# Substitutions in a nanobody against carboxymuconolactone decarboxylase

Target, carboxymuconolactone decarboxylase from Bacillota: MAITDFSKEYHESMFPGYESKFLETDPEFIEFFYNFAFDEVVKQDNLDDHTRMIAIIATLIGCRGIDEFKAIVPAALNFGVTPVEVKEIVYQSVVYLGIGRVFPFLKIYNFICNICIC

Starting nanobody, numbered sequentially along the chain: QVQLVESGGGLVQAGGSLRLSCAASGSLSDDISVGWYRQAPGKQRDFLAVIYPGGVTYYADSVKGRFTISRDNAKNTAYLQMNSLKVEDTAVYYCAARDEDDPDELYWGQGTQVTVSS

Predicted structure:
Amino acid sequence: MAITDFSKEYHESMFPGYESKFLETDPEFIEFFYNFAFDEVVKQDNLDDHTRMIAIIATLIGCRGIDEFKAIVPAALNFGVTPVEVKEIVYQSVVYLGIGRVFPFLKIYNFICNICIC
Amino acid sequence: QVQLVESGGGLVQAGGSLRLSCAASGSLSDDISVGWYRQAPGKQRDFLAVIYPGGVTYYADSVKGRFTISRDNAKNTAYLQMNSLKVEDTAVYYCAARDEDDPDELYWGQGTQVTVSS
């Protein structure tokens, strides 16, 4: 089983210049994950990439996926989600999750997005 | 306290290439993102590119495909490789850094002049 060309191209669009260190330690997992997440799911093509990234961001806030949020927000920017849109997702999450859960995500938002706004 | 020093600017013919360097000193950690910006006379400062701690990059549309940001963690230095330079790329180029642990502070270099002649 090998990572498909479509999966590699989609992953490069999200994460330009990145190579997973898990390719060395967990190559079979990375092959399964990439081919599912960046090929099979994406090819269903009923969510555009912008909407897909918004949904992923909201999901990660909901499950306390702070490290994954830190990786995914730059990818969302690369697919045209704006820093303002990410901020609004973080703000909107407070109503459903509470400020104590959401505050760490606002800090990471500031770290990621404020440098690229200038 | 963090100090940033840009180098590599100068005069270049249109179509040419330059590589800018941003050397960091002080207490930067592996949690540092580095960005490049430019400011032409009479214009506001423009974001160009950022490289995040994990190596993911994000580019402004105006330079995507022509400029490449990279970093060398052993040298604590970031680079901006600029290819296919145009007269409109003439500006003072700045690097900036942001620490994840202090996301409200953005540290700036003094700038390096890039002049592209026709």

All structures and binding changes here were predicted by a computational model, and none was measured.

## 1. P53->A and R98->E

In the starting nanobody, the first parent, P53 in CDR2 rested against target F111, while R98 in CDR3 contacted target F111 and N114. Predicted affinity fell sharply, and the model found no reliable binding arrangement. Either the loss of the rigid proline or the charge reversal could have been responsible.

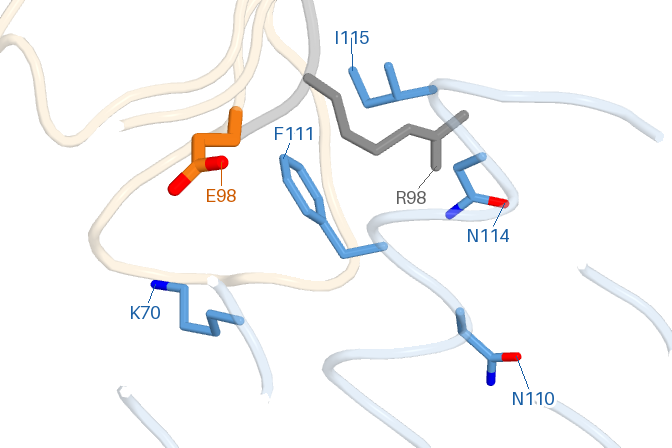
R98->E near target N110, F111 and N114, with the old side chain gray, the new one orange and target residues blue. Each close-up shows one of several predicted models, with close polar atoms joined by dashes; only those that persist from model to model count as bonds in the text.

## 2. S33->A and G55->Y

S33 in CDR1 lay against target F111, and G55 in CDR2 grazed the target loop at P16 and G17. Predicted affinity was essentially unchanged. A33 kept the F111 contact, but the large Y55 only brushed P16, and binder T57 lost its backbone-to-backbone hydrogen bond with that residue.

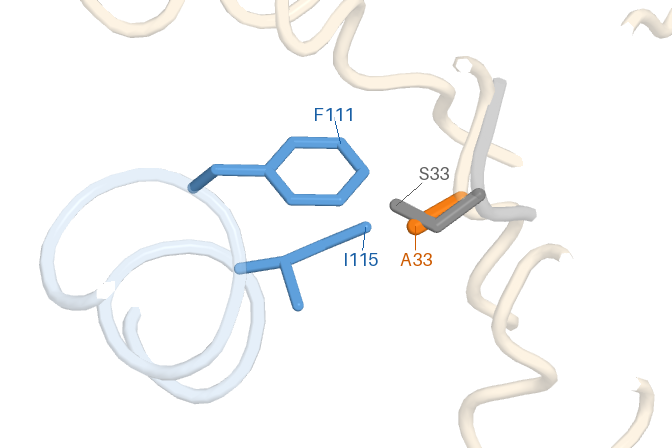
S33->A beside target F111 and I115.

## 3. I32->Y

I32 in CDR1 had no consistent contact with the target. The predicted effect was neutral. Y32 only skimmed target F111, probably burying too little of its ring to matter.

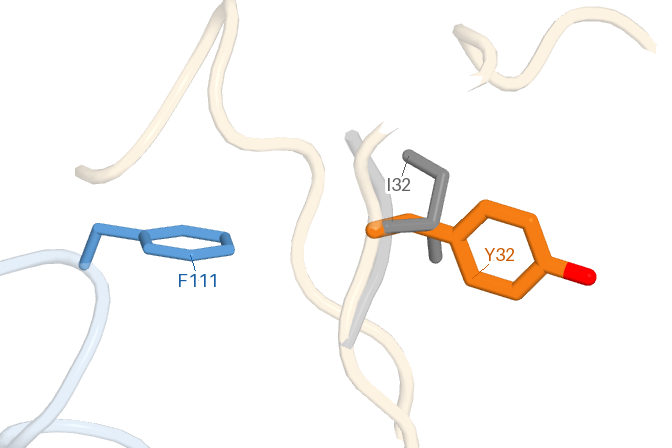
I32->Y with target F111.

## 4. Y52->R

Y52 in CDR2 sat against target P74 and I112 and hydrogen-bonded to the I112 backbone. The modelled interface deteriorated severely, leaving no trustworthy placement of the nanobody. A flexible, charged arginine was probably a poor match for this largely nonpolar site.

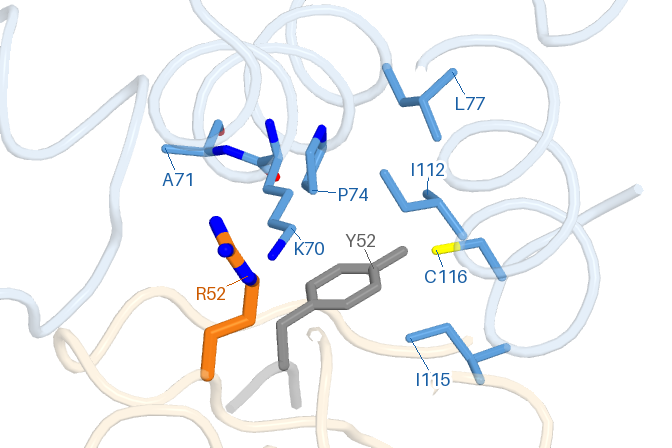
Y52->R near target P74, I112 and I115.

## 5. Y52->G and G54->A

This variant removed the side chain that met target P74 and I112, and added a methyl group at CDR2 position 54, which had grazed target Y18. Predicted affinity was far lower, and the complex could not be modelled with confidence. Losing the tyrosine was the likelier cause, although the substitutions were not separated.

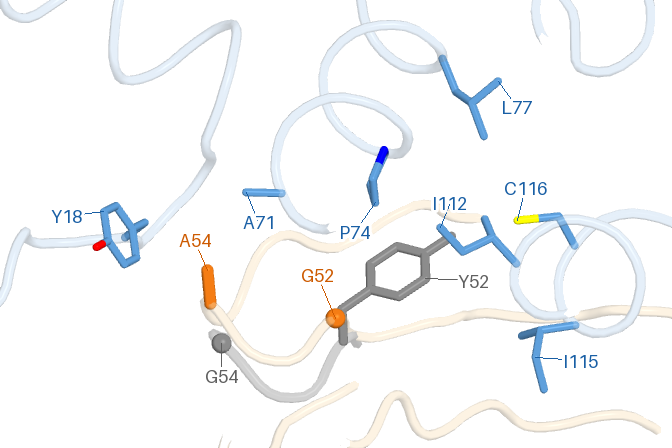
Y52->G and G54->A near target Y18, P74 and I112.

## 6. S33->A and G54->S

S33 contacted target F111, while G54 lay at the margin of target Y18. Predicted affinity rose, and this variant became the parent. A33 still met F111, and S54 now nestled against Y18. Alanine may have suited the aromatic neighbour, and serine may have filled a small gap, but neither was tested alone.

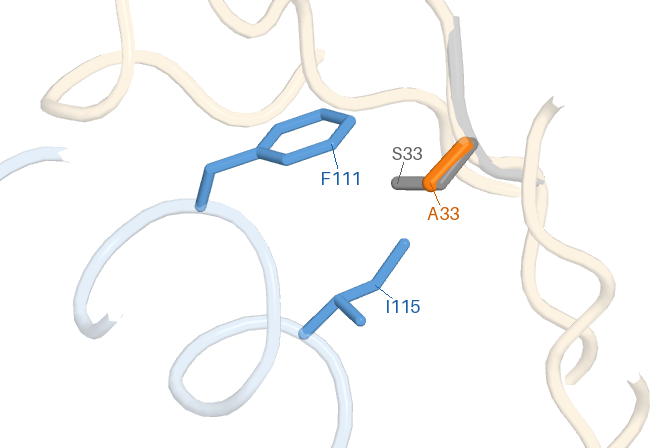
S33->A next to target F111 and I115.

## 7. G55->K and V56->A

In CDR2, G55 brushed target P16, G17 and Y18, and V56 leaned on target F15 and Y18. Predicted affinity held level. K55 found no lasting partner, A56 contacted target P74 instead, and the contact between binder S54 and Y18 disappeared, as did the main-chain bond between binder T57 and P16. This edge of the interface seemed to tolerate rearrangement.

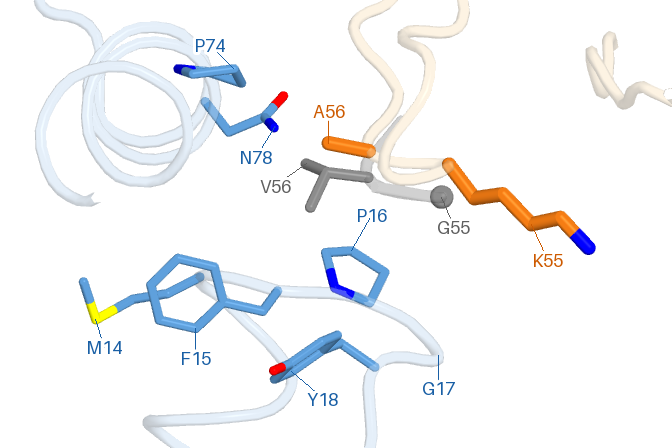
G55->K and V56->A near target F15, P16, Y18 and P74.

## 8. D31->N

D31 in CDR1 made only glancing contact with target F111. The modelled interface neither improved nor deteriorated. N31 was just as peripheral, suggesting that the negative charge had contributed little.

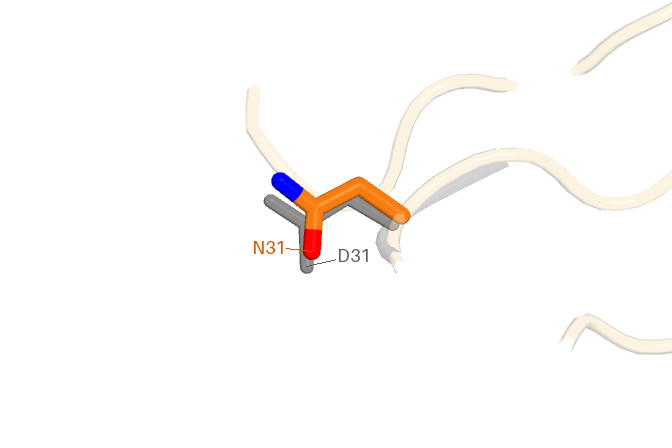
D31->N, with no target residue close enough to be drawn.

## 9. Y52->F and G55->S

Y52 combined ring contacts at target P74 and I112 with a hydrogen bond to the I112 backbone, while G55 skirted target P16, G17 and Y18. The predicted effect was negative. F52 kept the ring contacts and reached target I115, but lacked the hydroxyl for the bond. S55 had no stable contact, and binder S54 and V56 lost their hold on Y18, so either substitution could have contributed.

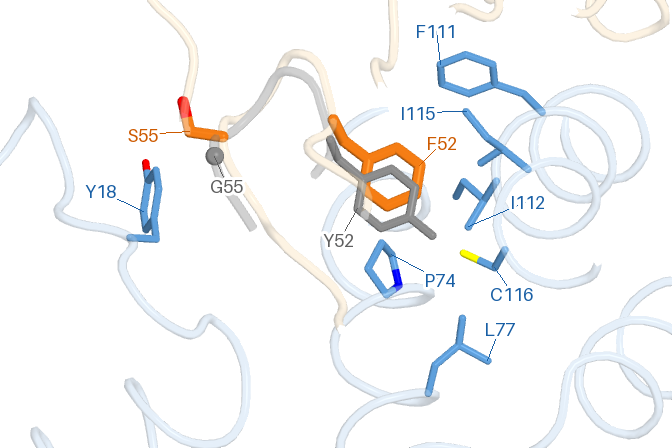
Y52->F and G55->S near target Y18, P74, I112 and I115.

## 10. S54->F and L106->Y

S54 rested on target Y18, and L106 in CDR3 on target I115. Predicted affinity stayed comparable to the parent's. F54 met target K70 instead, while Y106 hydrogen-bonded to the target N114 backbone and contacted I117. Framework Y37 and F47 lost contacts with target C118 and C116, respectively, so gains and losses may have cancelled.

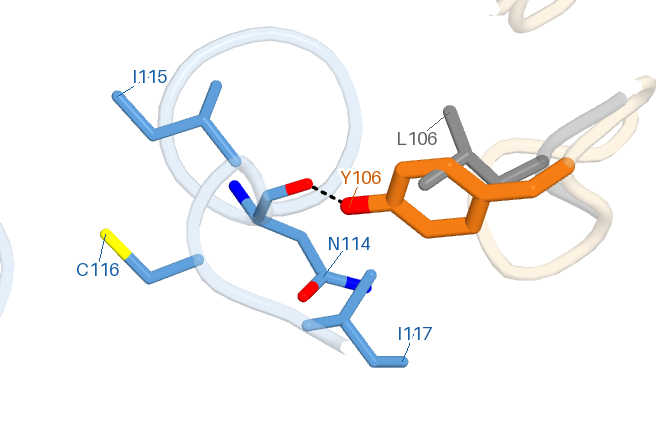
L106->Y beside target N114, I115 and I117.

## 11. Y52->M and Y58->F

Both tyrosines belonged to CDR2: Y52 engaged target P74 and I112, and Y58 lay across target L77, N78 and C116. Predicted affinity dropped steeply, with no dependable model of the complex. Methionine offered neither ring nor hydroxyl, a plausible cause, though the role of Y58->F remained unresolved.

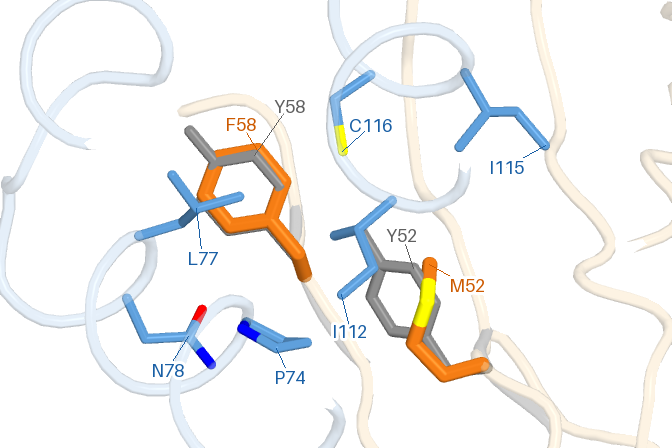
Y52->M and Y58->F near target P74, L77, N78 and I112.

## 12. E100->P

E100 in CDR3 formed a salt bridge with target K70 and also contacted I108 and F111. The predicted effect was strongly negative, and no convincing bound arrangement emerged. Proline removed the charge and restricted the backbone, either of which could have upset the loop's fit.

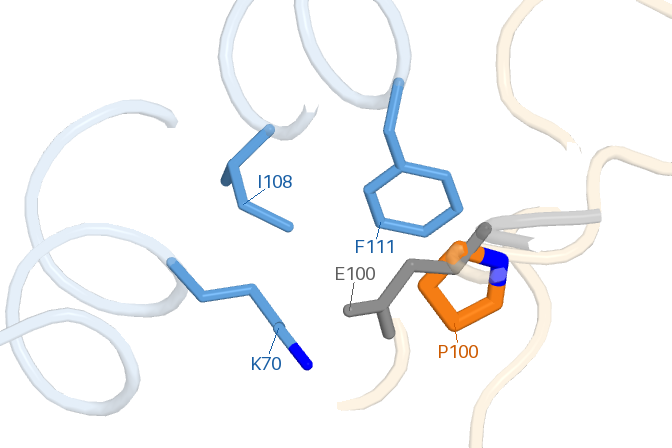
E100->P with target K70, I108 and F111.

## 13. R98->A

In the current parent, R98 in CDR3 lay against target F111 and formed no salt bridge with the target. The modelled interface improved, and this variant became the parent, retaining A33 and S54. A98 contacted both F111 and I115, and binder D104 gained a hydrogen bond to target N110. A small nonpolar side chain probably let CDR3 settle against this hydrophobic helix face, which could also explain why the variant with a charged E98 fared differently.

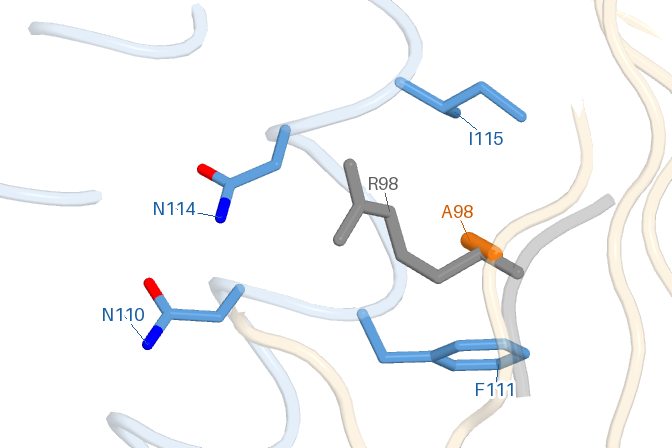
R98->A near target N110, F111, N114 and I115.

## 14. P53->L

P53 in CDR2 sat against target F111. Predicted affinity showed no clear shift. L53 made no persistent contact, but binder D31 gained a contact with F111 and a salt bridge with target K70, perhaps compensating. The proline was apparently replaceable in this parent.

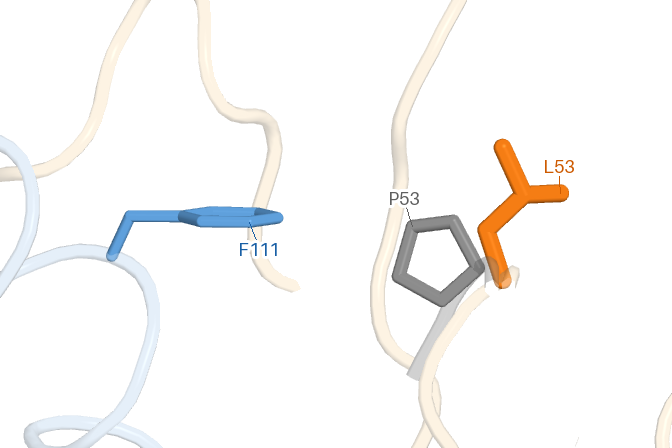
P53->L with target F111.

## 15. L106->I

L106 in CDR3 touched target I115 and C118. The predicted effect was negligible. I106 contacted target N114 and I115, and framework Y37 gained a hydrogen bond to the target I117 backbone. The two similarly sized hydrophobic residues seemed to serve equally well.

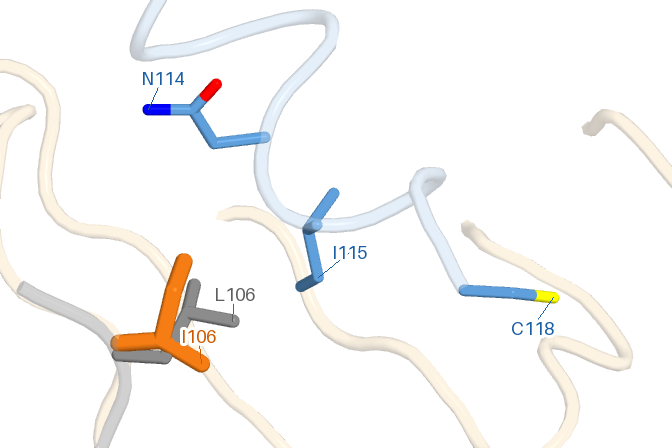
L106->I beside target N114, I115 and C118.

## 16. Y52->F and P103->R

Y52 met target P74 and I112, bonding to the latter's backbone, while P103 in CDR3 rested on target N110 and F111. The modelled interface deteriorated markedly. F52 contacted P74 and L77 without the hydrogen bond, and R103 found no regular partner. Binder A33 and P53 also lost F111, suggesting a broad loosening that could not be assigned to one substitution.

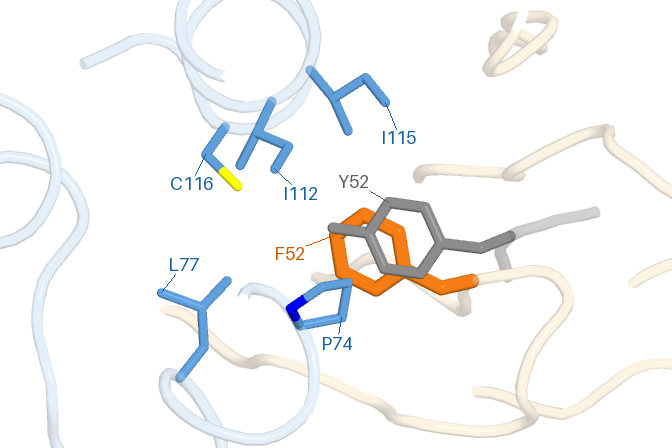
Y52->F near target P74, L77 and I112.

## 17. Y52->F

This substitution removed only the hydroxyl through which Y52 bonded to the target I112 backbone. Predicted affinity was much lower. F52 contacted target P74, F111, I112 and I115, yet binder S54 lost target Y18, and binder P103 and D104 lost target N110. The hydrogen bond probably held the nanobody in register in a way that extra nonpolar contact could not.

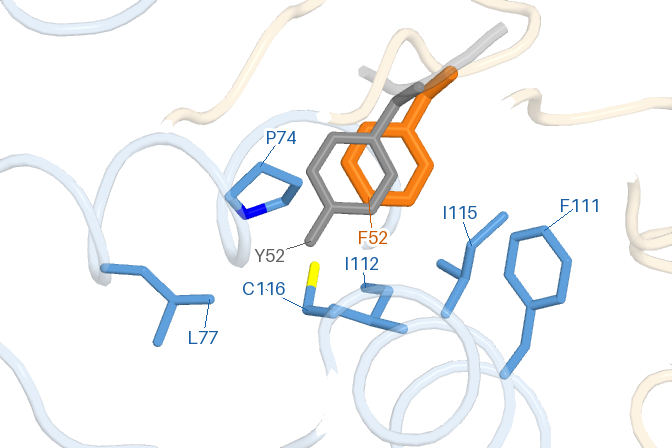
Y52->F among target P74, F111, I112 and I115.

## 18. Y52->F and S54->N

Y52 supplied the hydrogen bond to target I112, and S54 leaned against target Y18. Predicted affinity fell. F52 again made broader nonpolar contacts without the bond, while N54 only grazed target Y18, K70 and A71. The decline was smaller than with Y52->F alone, a difference the contacts did not explain.

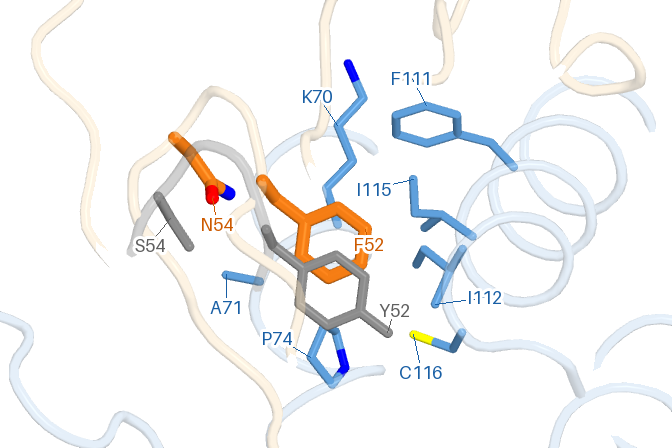
Y52->F and S54->N near target K70, A71, P74 and I112.

## The resulting design and what the target wants

The best design was variant 13, carrying S33->A, G54->S and R98->A. Its predicted affinity was far higher than the starting nanobody's, with moderate confidence in the modelled interface.

Its sequence: QVQLVESGGGLVQAGGSLRLSCAASGSLSDDIAVGWYRQAPGKQRDFLAVIYPSGVTYYADSVKGRFTISRDNAKNTAYLQMNSLKVEDTAVYYCAAADEDDPDELYWGQGTQVTVSS

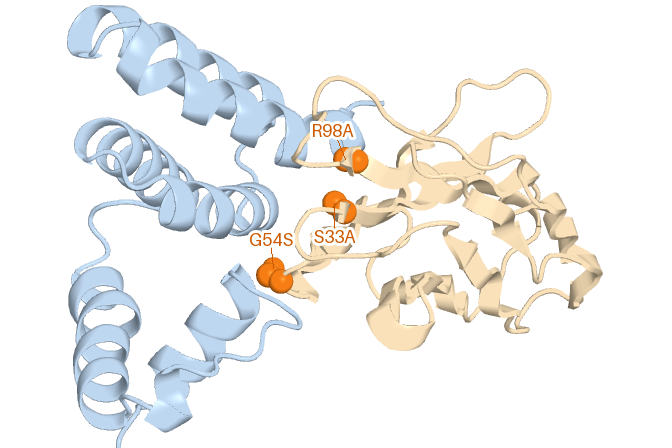
The whole final complex, with the target pale blue, the binder pale orange and the side chains that differ from the start as orange spheres.

Above all, the predictions favored tyrosine at binder position 52, with its ring against target P74 and I112 and its hydroxyl bonded to the I112 backbone. Every variant that replaced it had lower predicted affinity, even with phenylalanine. They also favored small, nonpolar alanine over arginine at 98, facing target F111 and I115, and glutamate over proline at 100, opposite target K70. Alanine at 33 and serine at 54, beside target F111 and Y18, were supported only as a pair.

Binder Y37, F47, V50 and L106 provided hydrophobic cover around target I115, C116 and C118, with Y58 against L77 and N78 and P103 against N110 and F111. Most of these positions were never varied alone. Substitutions at 31, 32, 53, 55, 56 and 106 appeared in variants with little predicted change, suggesting some freedom there. The predictions argued against charged residues at 52 and 98, proline at 100, and giving up the Y52 hydrogen bond for more nonpolar contact.